The target is a Uma2 family endonuclease (restriction endonuclease fold) from Sphingomonas.

Target sequence: MASDPHYRLLTAEEFLQIDFGADMKAELDNGVIRMMAGGTREHSRVQVNLTAFVRSALRGSGCTPYGSDMAVRTQDRSVRYPDLTIDCGAPGDRPDDLTLSDPRVIIEILSPSTRHFDLTVKKDEYRALNSVDTLAFVDADAEALSVHQRIEGGWIETLFSTSLDLVIPSLGLTIPHAEIFARD

Starting binder: MEKLLDFVSNGLADFLKSGGFEFNSENVSIRRLSDTRALVSMRVKYKGEPTTLTAIATLEDGEPFLRILKIE

Predicted structure:
């Protein structure tokens, strides 16, 4: 972004109305537009594996996985586009909504350039959303995941592991580690 | 500390069971580090293999957190 000290801060509402065009993707970070880079082949493979598994497992449940084109408003001036969000809907949802109303599970597939930001700033933002009960960070290169699960009055965090399945208790769903990183 | 110890002793069972861990409460070791922190070591089975979980349990603004540092 520009180094101009007069760069204007945006609200989430203002940001969501901006048309960035087909070749640009951005998120809003505390009022400041942040351009997003495209993913690698490995990032895309993990995203497709997760989406396919979850979509099939949740058929008929009322809960649906959404990709990185659907926004989650995390603060008055922050809008994020997680790689996968499981949303269970709310009364009043419309097909042309720009944000998800009931995000229950958020999964981010890490890239090296944004890893620290995701594991600190975004983690705290997602944990602050009352609807979110499971938050996962996936390292495609290491084939590892870190999972945060909401419990009564607190959270349990598992640091990155190459052997654990992604368990989503609120949906009765377990995504086997091998399915996340499957190559065929 | 009482809230933290209750969380460690009673609050983790459902998490571990849902995660596919087999454990016995006798295999949980809790070492108090301060009024708001404890070191937790748990000997469990995961997918049939003996596994040790090492974690730090904390109270932050009165709410419990468990950070599982190591699974070996």

All structures and outcomes here are computed predictions, not measurements.

## Variant 1

What does p.Asn10Thr do in the binder's first helix?

Result: The rank is about the same. Neither side chain makes steady contact with the target, and the starting binder remains the reference, the best design so far.

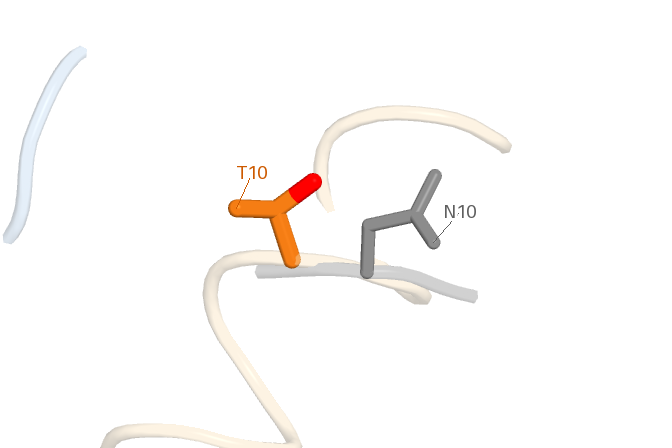
Close-up of p.Asn10Thr, with the old side chain gray and the new orange; target residues, blue elsewhere, are too distant to appear. These views use one predicted model apiece and draw its polar contacts as dashes; the text goes by what most predictions agree on, which may be fewer bonds.

## Variant 2

How do p.Phe15Trp, p.Glu22Gln, p.Tyr46His and p.Arg67Thr fare together?

Result: They rank far lower and are dropped. No reliable binding mode is predicted. In the reference, Phe15 rests on target Gln149 and Ile156, Tyr46 meets target Leu164 and Asp165, and Arg67 forms a salt bridge with target Glu157. Glu22 has no steady partner. No single swap can be blamed.

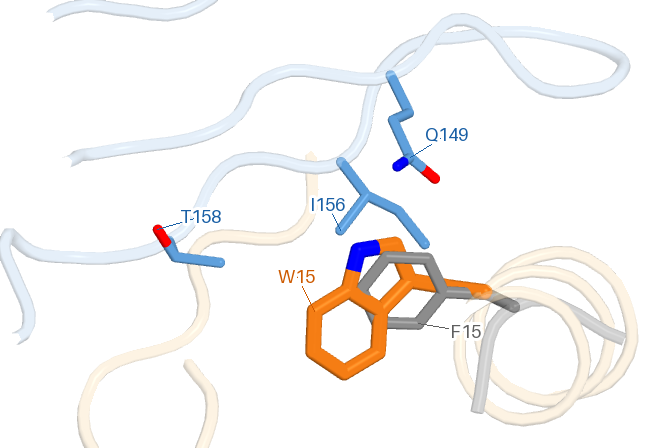
The p.Phe15Trp swap with target Gln149, Ile156 and Thr158.

## Variant 3

What follows from p.Phe7Pro, in the first helix?

Result: This variant ranks higher and becomes the reference. Phe7 leans on target Ile151, whereas proline only grazes Ile151 and Glu152. Binder Ile68 also loses contact with target Thr158. The contacts do not explain the gain.

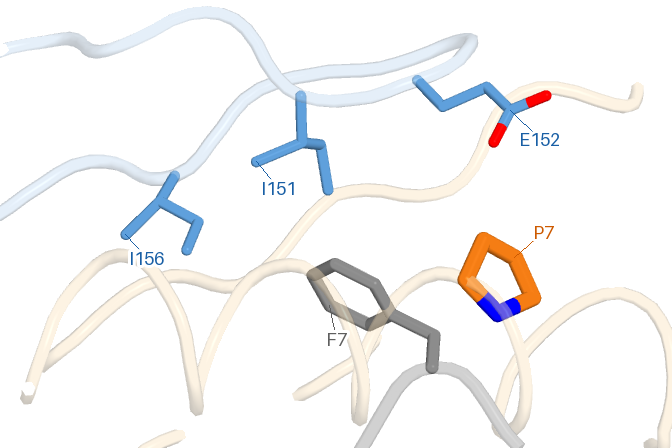
The p.Phe7Pro swap with target Ile151, Glu152 and Ile156.

## Variant 4

How does p.Phe15Tyr, which adds a hydroxyl to a helix residue, compare?

Result: It ranks lower, so Phe15 stays. Both rings lie against target Gln149 and Ile156, and binder Phe21 and Ile68 even gain contacts. The hydroxyl may be poorly accommodated on this largely nonpolar patch.

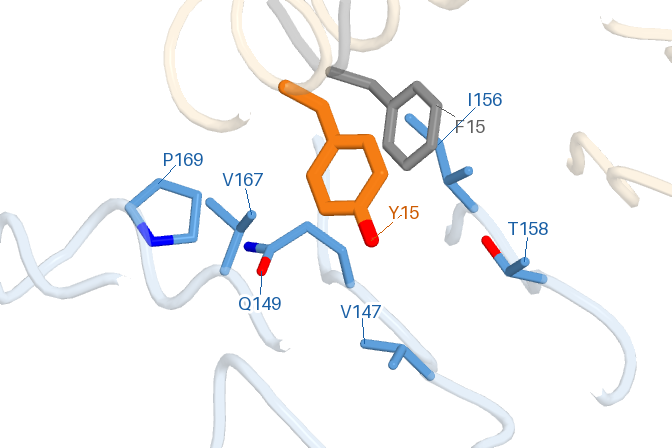
The p.Phe15Tyr swap with target Val147, Gln149, Ile156, Thr158, Val167 and Pro169.

## Variant 5

What happens with p.Phe15Ala, p.Lys47Arg, p.Pro64Leu and p.Leu66Asn?

Result: The rank is far lower, and the reference stands. The binder can no longer be placed with confidence. In the reference, Lys47 pairs with target Asp165, while Pro64 and Leu66, in the fourth strand, hydrogen-bond through their backbones to the target strand at Trp155. Phe15 and Leu66 both cover target Ile156, so losing that nonpolar cover is a plausible, though unisolated, cause.

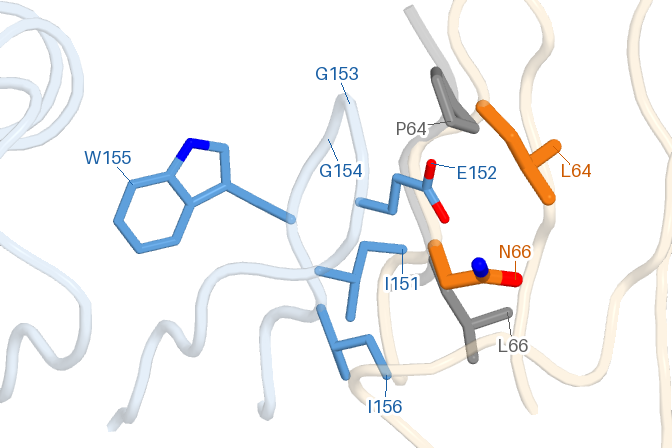
The p.Pro64Leu and p.Leu66Asn swaps, laid onto the earlier pose, with target Ile151 through Ile156.

## Variant 6

Where do p.Ser18Asn, in the first helix, and p.Leu66Val, in the fourth strand, place the design?

Result: It ranks higher, and both swaps carry forward. Asn18 keeps serine's contact with target Pro169. Val66 retains the backbone hydrogen bonds to target Trp155 and Glu157 and still touches Ile156. Binder Phe15, Phe21 and Lys47 gain contacts with target Thr158, Leu164 and Ser163, respectively. Valine's preference for strands may help, but neither swap is tested alone.

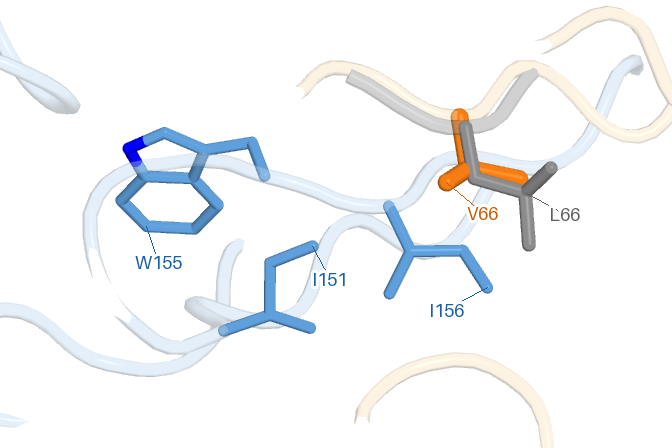
The p.Leu66Val swap with target Ile151, Trp155 and Ile156.

## Variant 7

What is the effect of p.Lys47Asn, in a binder loop?

Result: The variant ranks lower and is set aside. Lysine forms a salt bridge with target Asp165 and a hydrogen bond to the Ser163 backbone. Short, neutral asparagine makes neither, and binder Phe21 and Tyr46 lose hold of target Leu164. A long, positive side chain probably helps anchor this loop.

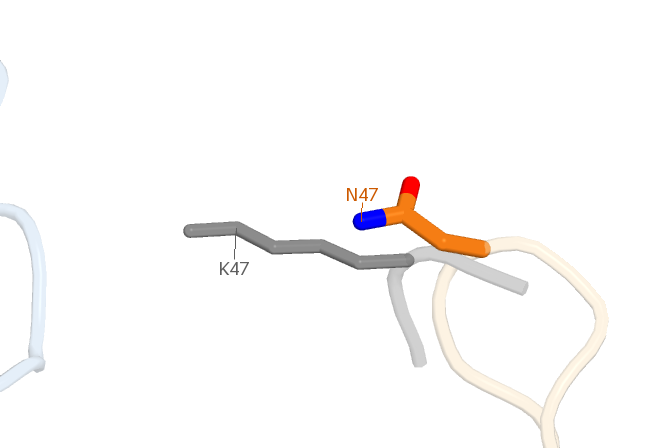
The p.Lys47Asn swap, with the old binder laid onto the new pose and no target residue near enough to draw.

## Variant 8

How does p.Phe65Ile, in the fourth strand, fare?

Result: A higher rank makes it the reference. Phenylalanine sits against target Trp155, while isoleucine only brushes Arg127, Trp155 and Glu157. Contact alone does not explain the gain, though a β-branched side chain may steady the strand.

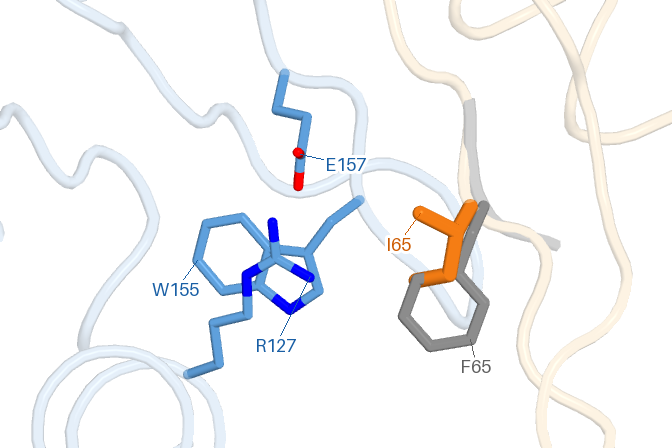
The p.Phe65Ile swap with target Arg127, Trp155 and Glu157.

## Variant 9

What about p.Glu63Leu with p.Ile65Val, in the same strand?

Result: The pair ranks lower and is not kept. Position 63 still skims target Gly153, and valine makes the same light contacts as isoleucine. Valine is also β-branched, so either its smaller size or the loss of binder Glu63 may matter; the contacts cannot say which.

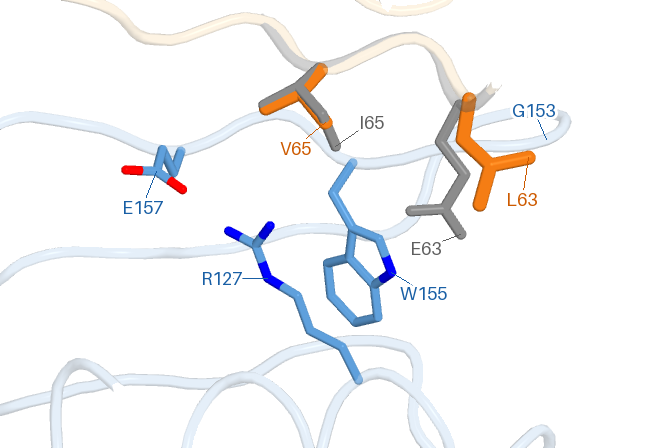
The p.Ile65Val and p.Glu63Leu swaps with target Arg127, Gly153, Trp155 and Glu157.

## Variant 10

What does p.Arg67Pro do to the fourth strand?

Result: It ranks far lower and is discarded. The salt bridge to target Glu157 disappears, and the binder adopts another pose, with Pro67 against target Tyr7 and Val32. Proline lacks a backbone NH and fits poorly within strands, so it probably disrupts the pairing.

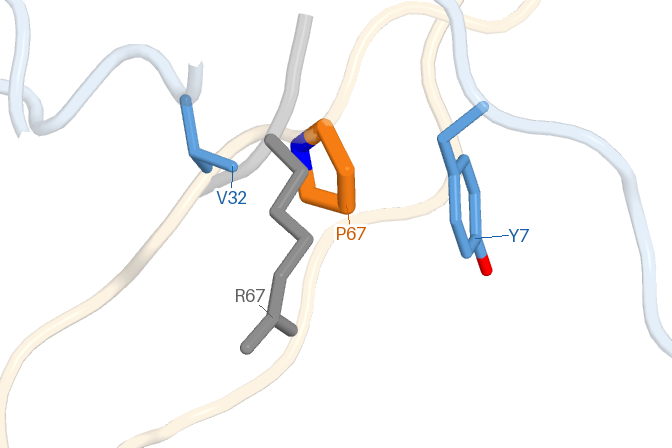
The p.Arg67Pro swap with target Tyr7 and Val32, the old binder laid onto the new pose.

## Variant 11

How does p.Arg67Tyr compare with the reference?

Result: Tyrosine ranks lower, so Arg67 remains. The ring still lies against target Glu157 but cannot form arginine's salt bridge. This suggests that charge matters here as well as shape.

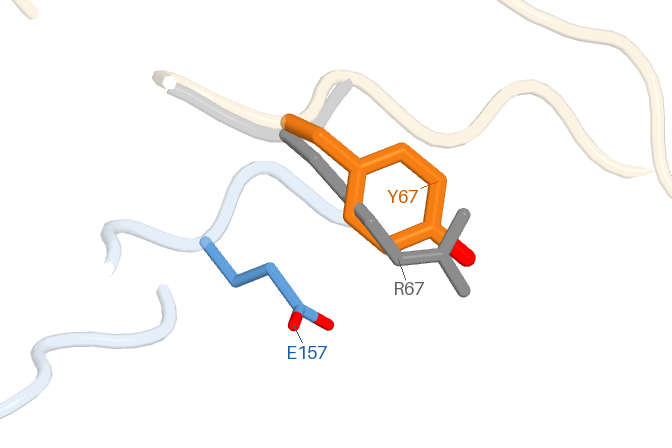
The p.Arg67Tyr swap with target Glu157.

## Variant 12

What comes of p.Ile68Arg, one position along the strand?

Result: The rank hardly moves, and Ile68 stays. Arginine gains a salt bridge to target Glu157 but gives up isoleucine's contact with Thr158 and its backbone hydrogen bonds to Glu157 and Leu159. Binder Pro64 also loses its bond to target Trp155. The new charge pair may offset the looser strand pairing.

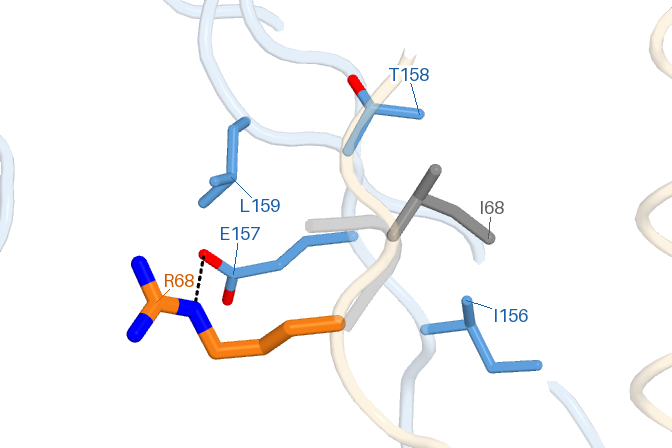
The p.Ile68Arg swap with target Ile156, Glu157, Thr158 and Leu159.

## Variant 13

How do p.Pro7Tyr, p.Asn10Thr and p.Phe15Trp, in the first helix, fare alongside p.Lys47Arg?

Result: Together they rank higher and become the reference. Where proline made only glancing contact, binder Tyr7 nestles against target Ile151, Glu152, Gly154 and Ile156 and hydrogen-bonds to the backbone of Ile151, Gly154 and Trp155. Trp15 adds target Ile151 to phenylalanine's contacts with Ile156 and Thr158. Thr10 grazes target Glu152, and Arg47 preserves the salt bridge to target Asp165.

The aromatic swaps seem the likeliest contributors, but neither is isolated. Trp15 and Arg47 each appeared earlier in a far lower-ranking combination, which shows how little a group's outcome says about one member.

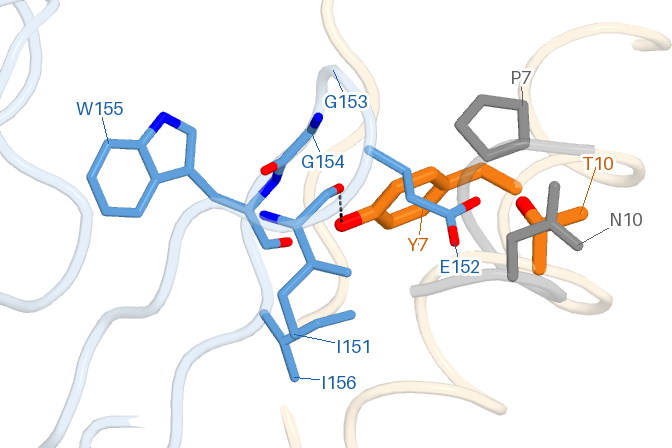
The p.Pro7Tyr and p.Asn10Thr swaps with target Ile151 through Ile156.

## Variant 14

What follows from p.Asn18Gln, p.Val66Leu, p.Ile68Tyr and p.Leu69Val?

Result: This set ranks far lower and is abandoned. The binder moves to another site, with Leu66 against target Ile33 and Met35, Tyr68 against target Tyr7, and Val69 brushing that region instead of target Leu159. Position 18 loses target Pro169. Replacing the β-branched Val66 and Ile68 together may undermine the original strand pairing, though any of the swaps could contribute.

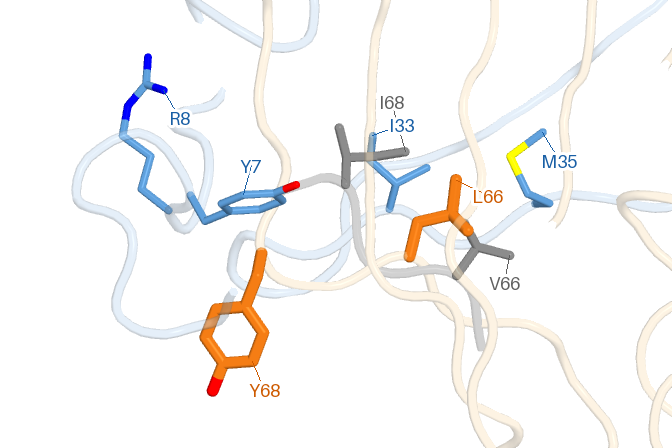
The p.Ile68Tyr and p.Val66Leu swaps with target Tyr7, Arg8, Ile33 and Met35, the old binder laid onto the new pose.

## Variant 15

What does the charge reversal p.Asp61Lys do in a binder loop?

Result: It ranks about level with the reference, which is retained. Neither residue has a steady target partner, which probably explains why the charge matters little.

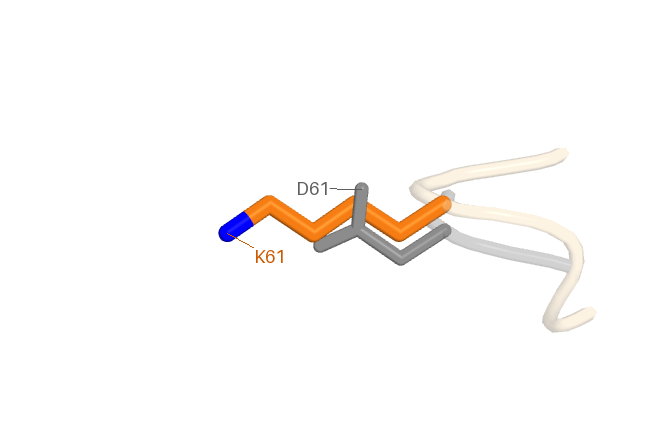
The p.Asp61Lys swap, with no target residue close enough to draw.

## Variant 16

How do p.Tyr7Asn and p.Asp14Ala, both in the first helix, compare?

Result: They rank lower and are not adopted. Asn7 only skims target Ile151 and Glu152, losing tyrosine's hydrogen bonds to the target backbone. Ala14 removes a likely repulsion from target Glu152 but also gives up aspartate's contact with Ile151, which binder Trp15 loses too. Lost contact around this target loop probably outweighs any charge relief.

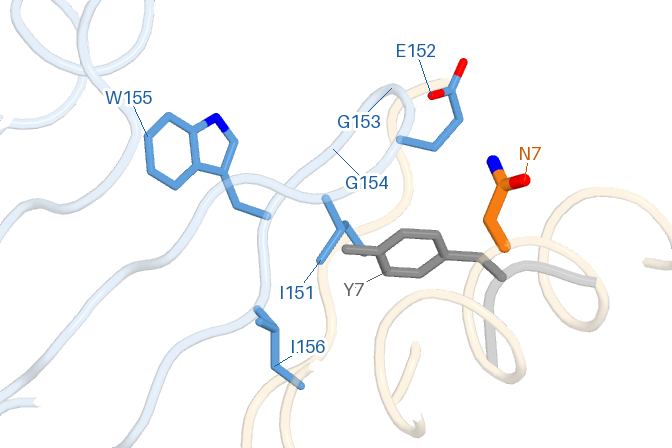
The p.Tyr7Asn swap with target Ile151 through Ile156.

## The final design

Variant 13 is the best overall, ranking far higher than the start, with a confidently predicted interface. It carries p.Phe7Tyr, p.Asn10Thr, p.Phe15Trp, p.Ser18Asn, p.Lys47Arg, p.Phe65Ile and p.Leu66Val.

Final sequence: MEKLLDYVSTGLADWLKNGGFEFNSENVSIRRLSDTRALVSMRVKYRGEPTTLTAIATLEDGEPIVRILKIE

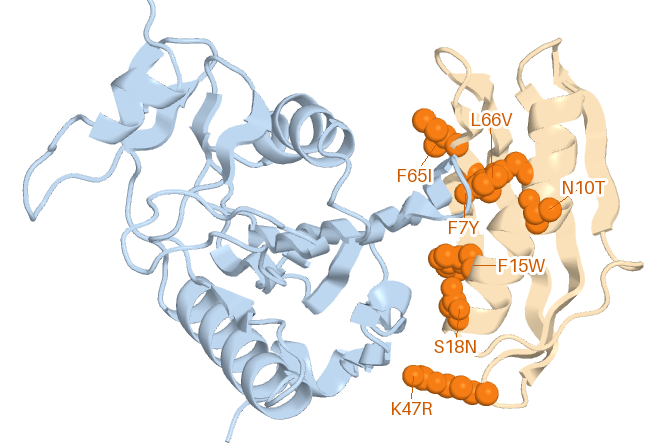
The final complex, with the target pale blue, the binder pale orange and side chains that differ from the start as orange spheres.

## What this target wants

The predictions favor a binder strand that pairs with target Trp155 to Leu159 through the backbones of Pro64, Val66 and Ile68. Nonpolar, β-branched residues suit binder positions 65, 66 and 68, although arginine is tolerated at 68.

On the helix, the favored combination is Tyr7, reaching the backbone of the target loop after Ile151, and Trp15, covering target Ile151, Ile156 and Thr158. Binder Asn18 meets target Pro169, while Tyr46 and Ile71 rest on target Leu164.

Long, positive side chains are favored at binder position 47, facing target Asp165, and at 67, beside target Glu157, although the final model shows a salt bridge only at 47. The swaps tried at 10 and 61 matter little alone.

The predictions argue against proline at 67, neutral replacements at 47 or 67, and tyrosine at 15. They also disfavor combinations that shrink the helix's aromatic residues or replace both Val66 and Ile68.